Minibinder design against Immunity protein 22

The target was Immunity protein 22 of a polymorphic toxin system from Actinomycetes, possibly a single domain of it. The site examined was a stretch of beta strands and their adjoining loops.

Target sequence: MTDRVEVSGGFRQEDFEADGSLRDVCVLEAGLPVWERLVRAVVESSWEHQFEVDGEPRPLEEFSVSEFFASAEDQDVSARLAVRVGEVWFDCFFSDVEEVEFSFDPAEIADGERFGSLERFMVWLAGACDRRVVMTVETTRHDDIPVLLETRKVDG

Starting binder, a helical protein of 82 residues: MSEREKALRFLRKEIKKYARKYFAKLKRRGKSLEDLRESFNEDIVFKFYVILKRRFKRLGIDLDDESEIELVRSVLEELAER

The two are predicted to dock like this:
């Protein structure tokens, strides 16, 4: 039986102030195998999702992450995966093979129930990717930004 | 391509990435592209600039503030036109 995972930290209203910026939920030690696990986990989940390539809906189960990343630098093509957890949407663009990054609107985290949705998503993502998951303010790189929330294993 | 031109191309890509996330967020709230075009204004441009300022500084690109804001504006206008 694997250890339980929980989100470290708590709901602090200042972390979710609606100022027009997004918040990021990230797996910083990704790579192609992690991306492939993530896509499979979304396909197999019961959560509502949307998947688009250049704004055109496509079936996620037919998408090759490896082929996309191999070709994307030569083409100005975007791929977007969105997942709904409760009433909160998390958006992921396939922009960097080394980092899985979902973004969400902090204004959607208006109460404890919505914060619970964020916690469930972070825990699920950590399990799906078998990686530590962090929440930060929006940035293009997360290795020099304070971590606001993170997943950790629960003792016992 | 010069180092400056490479950096500006990268910055335009970063602005597009953030803007696409923001527009996708608004679309889920039931906002249409027409609504977004009607609400497009200097306040939104400035908010994007402020959010992206840290990225501009970390890349070491020495643009004055007006040039950085204009870059943000041009990308947002491009995306709003579809």
């Amino acid at each position: 039986m694997t250890d339980r995972v929980e989100v470290s930290g708590g709901f602090r209203q200042e972390d979710f102030e609606a100022d027009g910026s997004l918040r990021d939920v990230c797996v910083l030690e990704a790579g192609l195998p992690v991306w492939e696990r993530l896509v499979r986990a979304v396909v197999e989940s019961s959560w509502e999702h949307q998947f688009e390539v250049d704004g055109e809906p496509r079936p996620l189960e037919e998408f090759s992450v490896s082929e996309f990343f191999a070709s994307a630098e030569d083409q100005d093509v975007s791929a977007r995966l969105a997942v709904r957890v409760g009433e909160v949407w998390f958006d992921c663009f396939f922009s960097d093979v080394e980092e899985v990054e979902f973004s969400f609107d902090p204004a959607e985290i208006a109460d404890g129930e919505r914060f619970g949705s964020l916690e469930r998503f972070m825990v699920w993502l950590a399990g799906a990717c078998d990686r530590r998951v962090v929440m930060t303010v929006e940035t293009t790189r997360h290795d020099d930004i304070p971590v606001l929330l993170e997943t950790r294993k629960v003792d016992g | 391509m010069s180092e400056r031109e490479k950096a500006l191309r990268f910055l335009r890509k970063e602005i597009k990435k953030y803007a696409r996330k923001y527009f996708a967020k608004l679309k889920r709230r039931g906002k249409s592209l027409e609504d977004l075009r009607e609400s497009f204004n200097e306040d939104i441009v400035f908010k994007f600039y402020v959010i992206l300022k840290r990225r501009f500084k970390r890349l070491g690109i020495d643009l004055d503030d007006e040039s950085e804001i204009e870059l943000v504006r041009s990308v947002l206008e491009e995306l709003a036109e579809r």

All structures and binding effects described here were computed, and none was measured. A script chose the swaps, always in the binder, and each design was built on and compared with the baseline, the best design up to that point. The first baseline was the starting binder, which could not be placed on the target with confidence.

1. K16E, A24L and R58I together ranked lower. They reversed a charge and enlarged a side chain in helix 1, and removed a charge from helix 3. Neither version docked convincingly, so contacts could not explain the drop. The swaps were discarded.

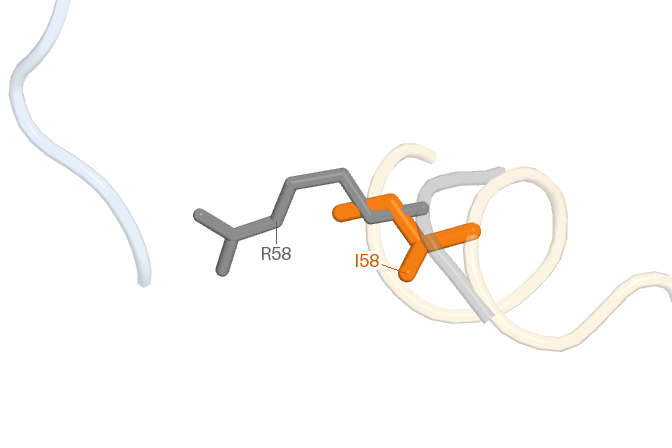
R58I, with the old binder overlaid on the new pose and no target residue near enough to draw; close-ups show old side chains in gray, new ones in orange and target residues in blue. Only one of the repeated predictions is pictured each time, with dashes for its possible hydrogen bonds; the text counts only contacts that most of the models share.

2. With R29K in helix 1 and K47E in helix 3, the ranking stayed about level. The first swap conserved a positive charge and the second reversed one, but the binder's placement remained uncertain. Neither was kept.

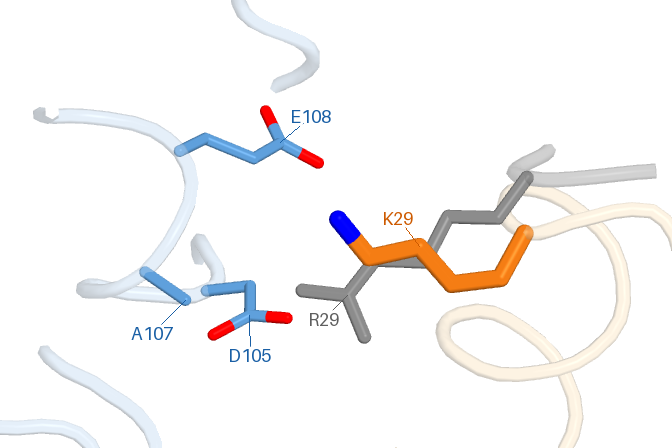
R29K, shown with target Asp105, Ala107 and Glu108.

3. The helix 1 pair Y18N and R28G came out behind in the prediction. Glycine tends to destabilize a helix, which may have contributed, but there was still no reliable interface to interpret. The starting binder remained the baseline.

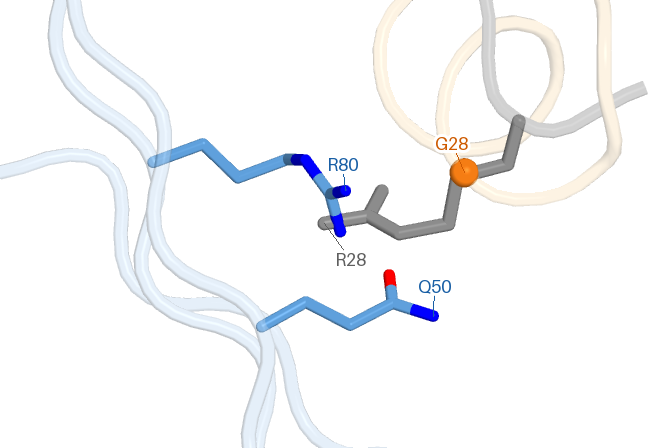
R28G, with the old binder overlaid on the new pose, beside target Gln50 and Arg80.

4. Y18M and Y22R, also in helix 1, were predicted to improve binding greatly. A defined pose appeared, in which Arg22 formed a salt bridge with target Glu138, hydrogen-bonded to the backbone of target Gly20 and lay against target Leu22. Met18 only grazed target Glu138. The contacts pointed to the arginine, although this design alone could not separate the swaps. Both entered the baseline.

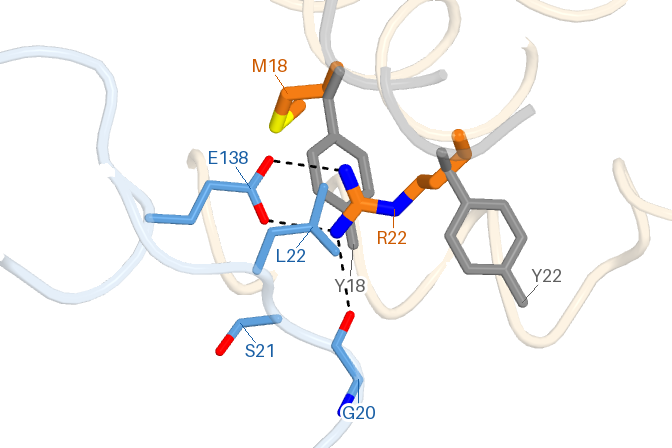
Y22R and Y18M, shown with target Gly20, Ser21, Leu22 and Glu138.

5. The reversal R22Y, on its own, ranked far lower. Tyrosine merely brushed target Gly20 and replaced none of the arginine's bonds. Binder Lys21 and Arg58 also lost their salt bridges to target Glu138 and Asp144, respectively, though Lys17 gained contact with target Ser95. Since Met18 was still present, this isolated the value of Arg22, probably its ability to reach a carboxylate and a backbone carbonyl at once. Arginine stayed.

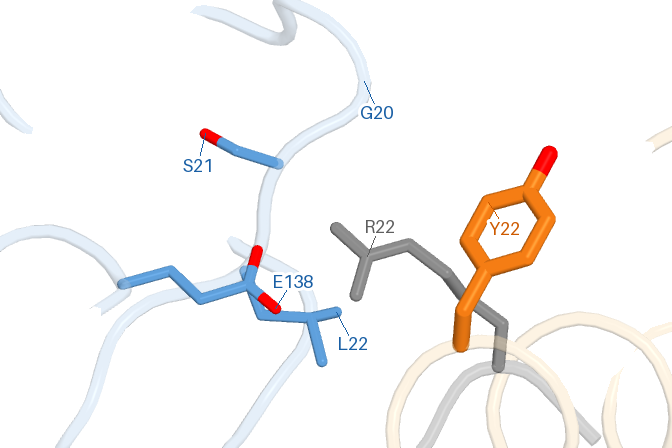
R22Y, shown with target Gly20, Ser21, Leu22 and Glu138.

6. Combining K21N, A24D and I51Y was predicted to impair binding severely, and the pose became unreliable. Lys21 in helix 1 had lain across target Leu22, Phe93 and Ser103 while pairing with target Asp24, Glu101 and Glu138. Short, neutral asparagine could offer neither that reach nor that charge, making it the likeliest cause. However, Ala24 had rested on target Arg80 and Ile51 had lightly touched target Ser21 and Glu138, so those swaps may also have mattered. All were rejected.

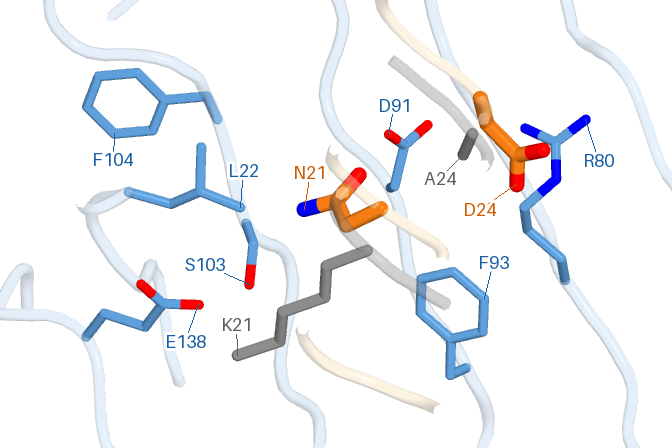
K21N and A24D, shown with target Leu22, Arg80, Asp91, Phe93, Ser103, Phe104 and Glu138.

7. K13Q, A24Q and K47R ranked lower. Gln24 added a hydrogen bond to target Arg80 and contact with target Phe93, while Arg47 in helix 3 bonded to the backbone of target Asp19. Position 13 lost only a faint contact with target Glu73. Elsewhere, binder Lys16 and Lys17 lost their salt bridges to target Asp76 and Glu101, respectively, which may have outweighed the gains. The baseline stood.

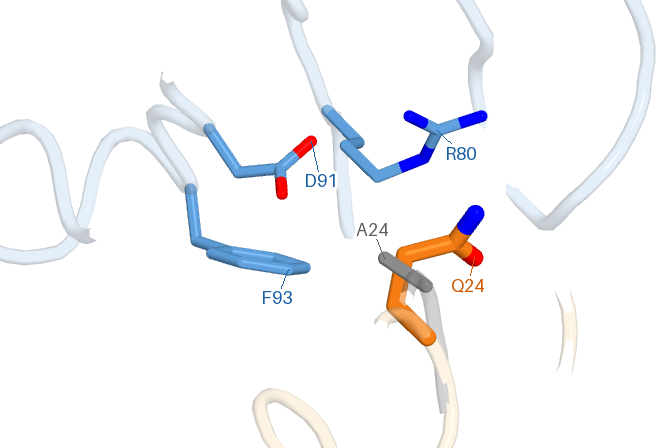
A24Q, shown with target Arg80, Asp91 and Phe93.

8. A single charge reversal in helix 3, R55E, came out ahead in the prediction. Arg55 had pressed against target Arg141, putting like charges together. Glutamate kept that packing and added contact and a hydrogen bond with target Thr140. Relief of the repulsion probably explained the gain, which came despite binder Lys16 losing its salt bridge to target Asp76. Glu55 was carried forward.

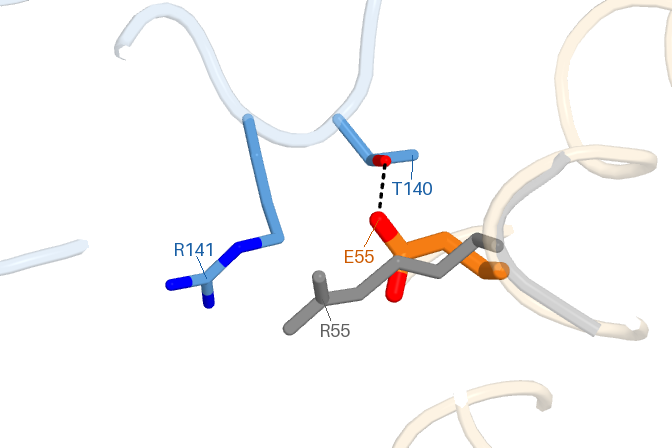
R55E, shown with target Thr140 and Arg141.

9. The design with M18I, K27H and L52Q fell far behind in the prediction. His27 in helix 1 lost the lysine's salt bridge to target Glu52, while positions 18 and 52 stayed at the fringe of target Glu138 and Thr140, respectively. Binder Ala24 came away from target Arg80, and Ile51 from target Glu138. The helices may have shifted, but no single swap could be blamed, and none was kept.

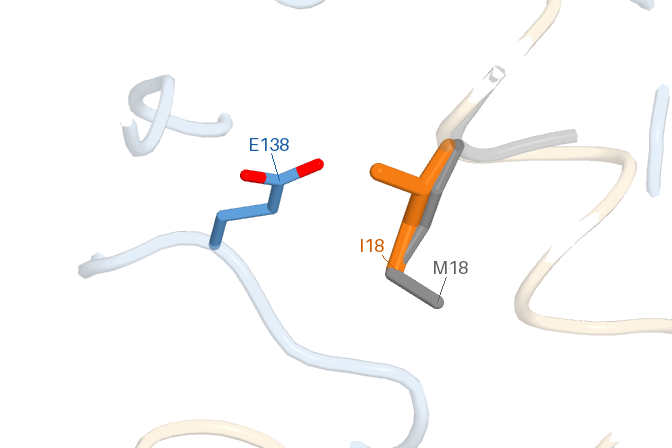
M18I, shown with target Glu138.

10. K17L with R22F, both in helix 1, ranked lower. Leu17 traded a salt bridge with target Glu101 for packing on target Phe93 and Ser95, and Phe22 made no lasting contact. Binder Lys21 also lost its pairing with target Asp24 and Glu138. Hydrophobic packing apparently could not make up for the missing positive charges, and the baseline was retained.

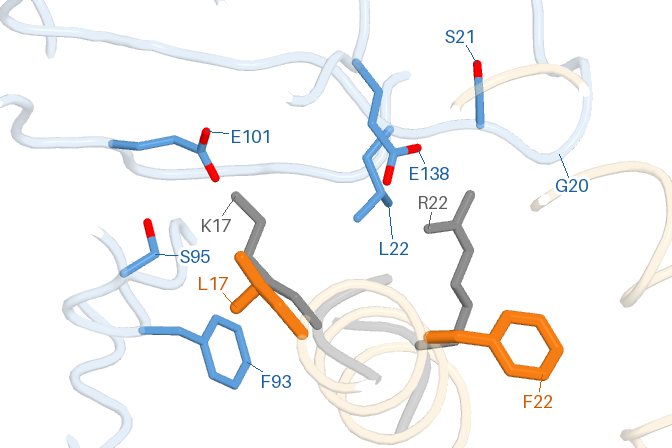
K17L and R22F, shown with target Gly20, Ser21, Leu22, Phe93, Ser95, Glu101 and Glu138.

11. M18H, I51L and E55R were predicted to impair binding. His18 gained a hydrogen bond to target Glu138, and Leu51 spread onto target Thr139 and Thr140. Arg55 bonded to the backbone of target Thr140 but again put a positive charge beside target Arg141. That repulsion was a plausible cause, given design 8, and the swaps were dropped.

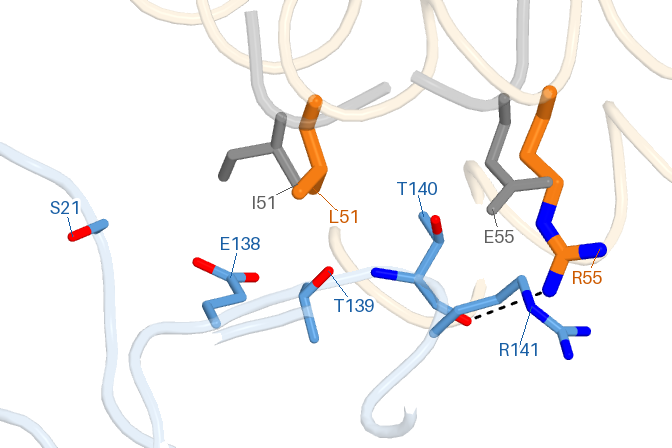
E55R and I51L, shown with target Ser21, Glu138, Thr139, Thr140 and Arg141.

12. V50A in helix 3 left the ranking essentially unchanged. Neither side chain held a contact with the target. Binder Lys16 regained its salt bridge to target Asp76 without evident benefit, suggesting that this pairing counted for little. Valine was kept.

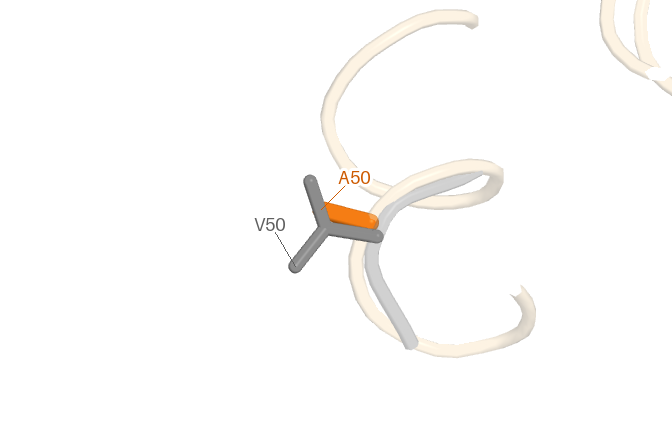
V50A, with no target residue near enough to draw.

13. A24T and E55K came out behind in the prediction. Thr24 kept its contact with target Arg80 and reached target Phe93. Lys55 gave up the glutamate's hydrogen bond and packing and sat close to the like charge of target Arg141, while binder Lys21 lost its bridge to target Glu138. The result again suggested that position 55 disfavored a positive charge. The baseline held.

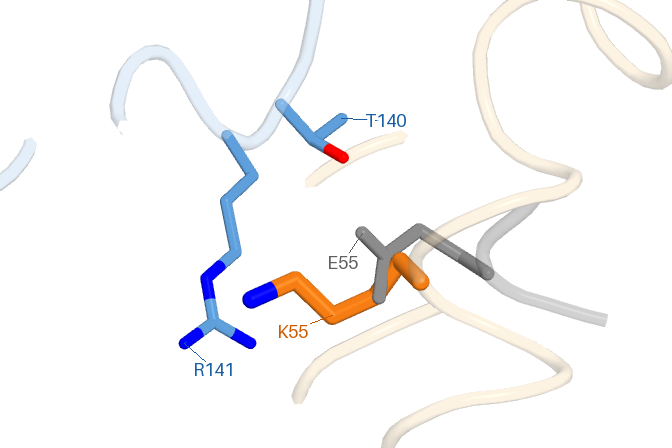
E55K, shown with target Thr140 and Arg141.

14. R22I alone ranked far lower. Isoleucine only skimmed target Glu138 and could supply neither a salt bridge nor a side-chain hydrogen bond. In helix 3, Lys47 lost its bond to the backbone of target Asp19, and Ile51 its packing on target Glu138. Arg22 thus seemed to help seat the neighboring helix too, and it was retained.

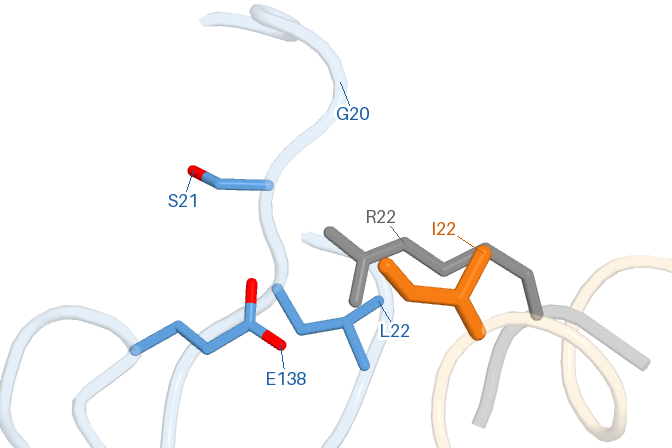
R22I, shown with target Gly20, Ser21, Leu22 and Glu138.

15. R22E, R54Q and R58Y together were predicted to impair binding. Glu22, now carrying the same charge as target Glu138, kept only a glancing contact with target Gly20. In helix 3, Gln54 lost the arginine's hydrogen bond to the backbone of target Arg141, while Tyr58 packed on that residue without the former repulsion. Losing Arg22 probably dominated, and nothing was adopted.

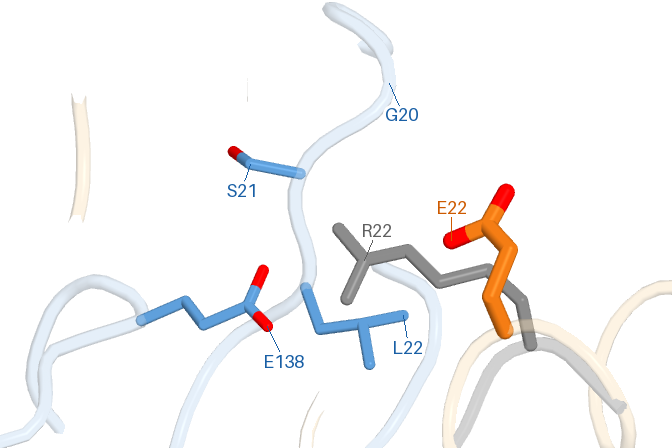
R22E, shown with target Gly20, Ser21, Leu22 and Glu138.

16. A24V, I61L and E68R ranked higher. Val24 extended the alanine's contact with target Arg80 to target Phe93, a suitable neighbor for a small hydrophobic group. Position 61 in a loop and position 68 in helix 4 stayed off the interface. Binder Arg54 gained a salt bridge to target Asp143, while Lys21 lost its bridge to target Glu138. Valine was a plausible contributor but was never tested alone, and glutamine and threonine had also reached target Phe93 in lower-ranked designs. The whole set joined the baseline.

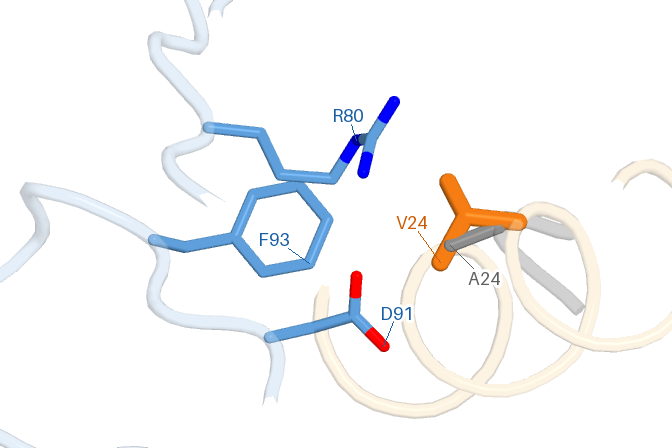
A24V, shown with target Arg80, Asp91 and Phe93.

17. L36I in helix 2 and F48L in helix 3 made little difference to the ranking. Neither position engaged the target before or after. Binder Arg54 switched from target Arg141 and Asp143 to target Asp144, suggesting that this edge of the interface allowed alternative pairings. The swaps were not kept.

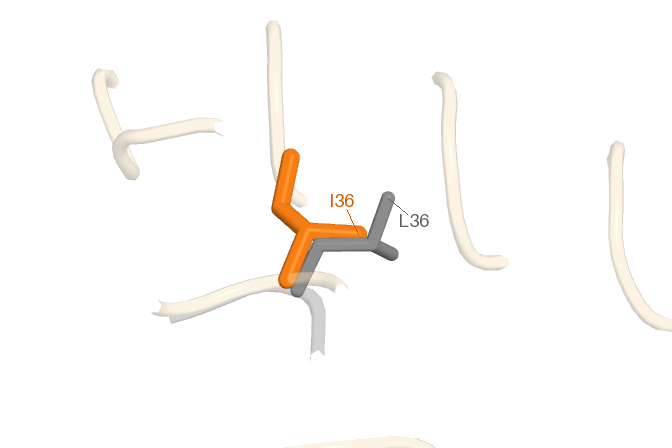
L36I, with no target residue near enough to draw.

18. K25Y and R28F in helix 1 came out far behind in the prediction. Lys25 and Arg28 had each formed a salt bridge with target Asp91. Tyr25 preserved the packing on target Leu22, Phe104 and Asp105 and made backbone hydrogen bonds, while Phe28 moved from target Trp89 to target Gln50 and Arg80. Neither could balance the aspartate's charge, and binder Lys21 also lost its bridge to target Asp24. These losses probably outweighed removing the repulsion between Arg28 and target Arg80. The baseline stayed.

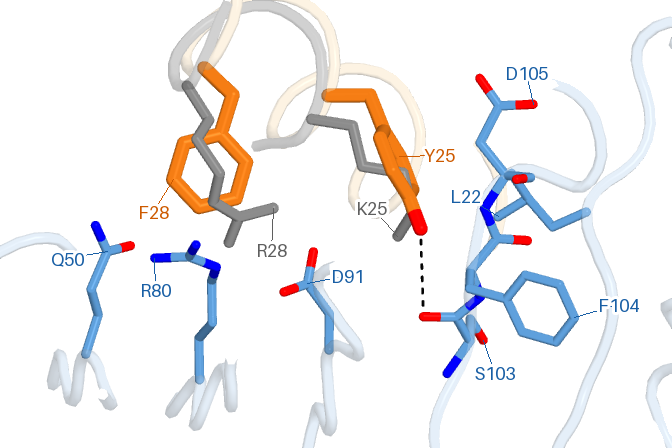
K25Y and R28F, shown with target Leu22, Gln50, Arg80, Asp91, Ser103, Phe104 and Asp105.

The best overall was design 16, which carried Y18M, Y22R, A24V, R55E, I61L and E68R. It ranked far higher than the start and had a confidently predicted interface.

Final binder: MSEREKALRFLRKEIKKMARKRFVKLKRRGKSLEDLRESFNEDIVFKFYVILKREFKRLGLDLDDESRIELVRSVLEELAER

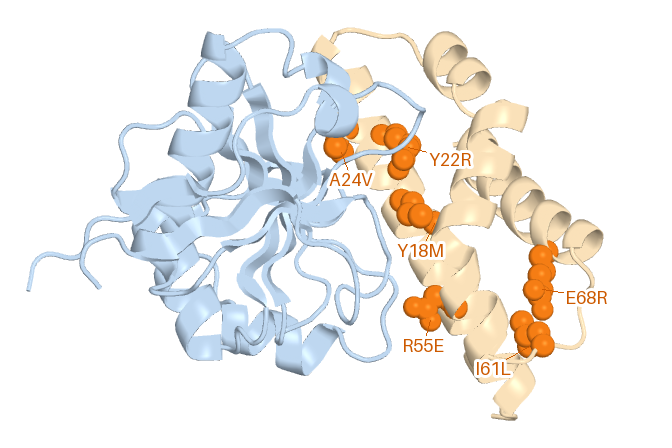
The whole final complex, with the target pale blue, the binder pale orange and side chains that differ from the start as orange spheres.

The predictions favored long, positively charged side chains along helix 1, facing a largely acidic site. The firmest case was binder Arg22, linking target Glu138 with the backbone of target Gly20. Lys21 paired with target Asp24 and Glu101, Lys17 with target Glu101, Arg20 with target Asp76, and Lys25 and Arg28 with target Asp91. Several also packed against target Leu22, Phe93 or Trp89, so length probably mattered along with charge. Support for these other positions came from contacts or combined swaps, as did the case for a small hydrophobic residue at position 24, against target Arg80 and Phe93.

Helix 3 was favored with mixed charges. In the final model, binder Glu55 hydrogen-bonded to target Thr140 and formed a salt bridge with target Arg141, while Arg54 paired with target Asp143. Binder Lys47 bonded to the backbone of target Asp19, and Ile51 rested on target Glu138. The predictions argued against aromatic, aliphatic or acidic replacements for Arg22, against stripping the charge from position 21 or from positions 25 and 28 together, and against a positive charge at position 55. Added packing or hydrogen bonds generally failed to compensate when these charge matches were lost.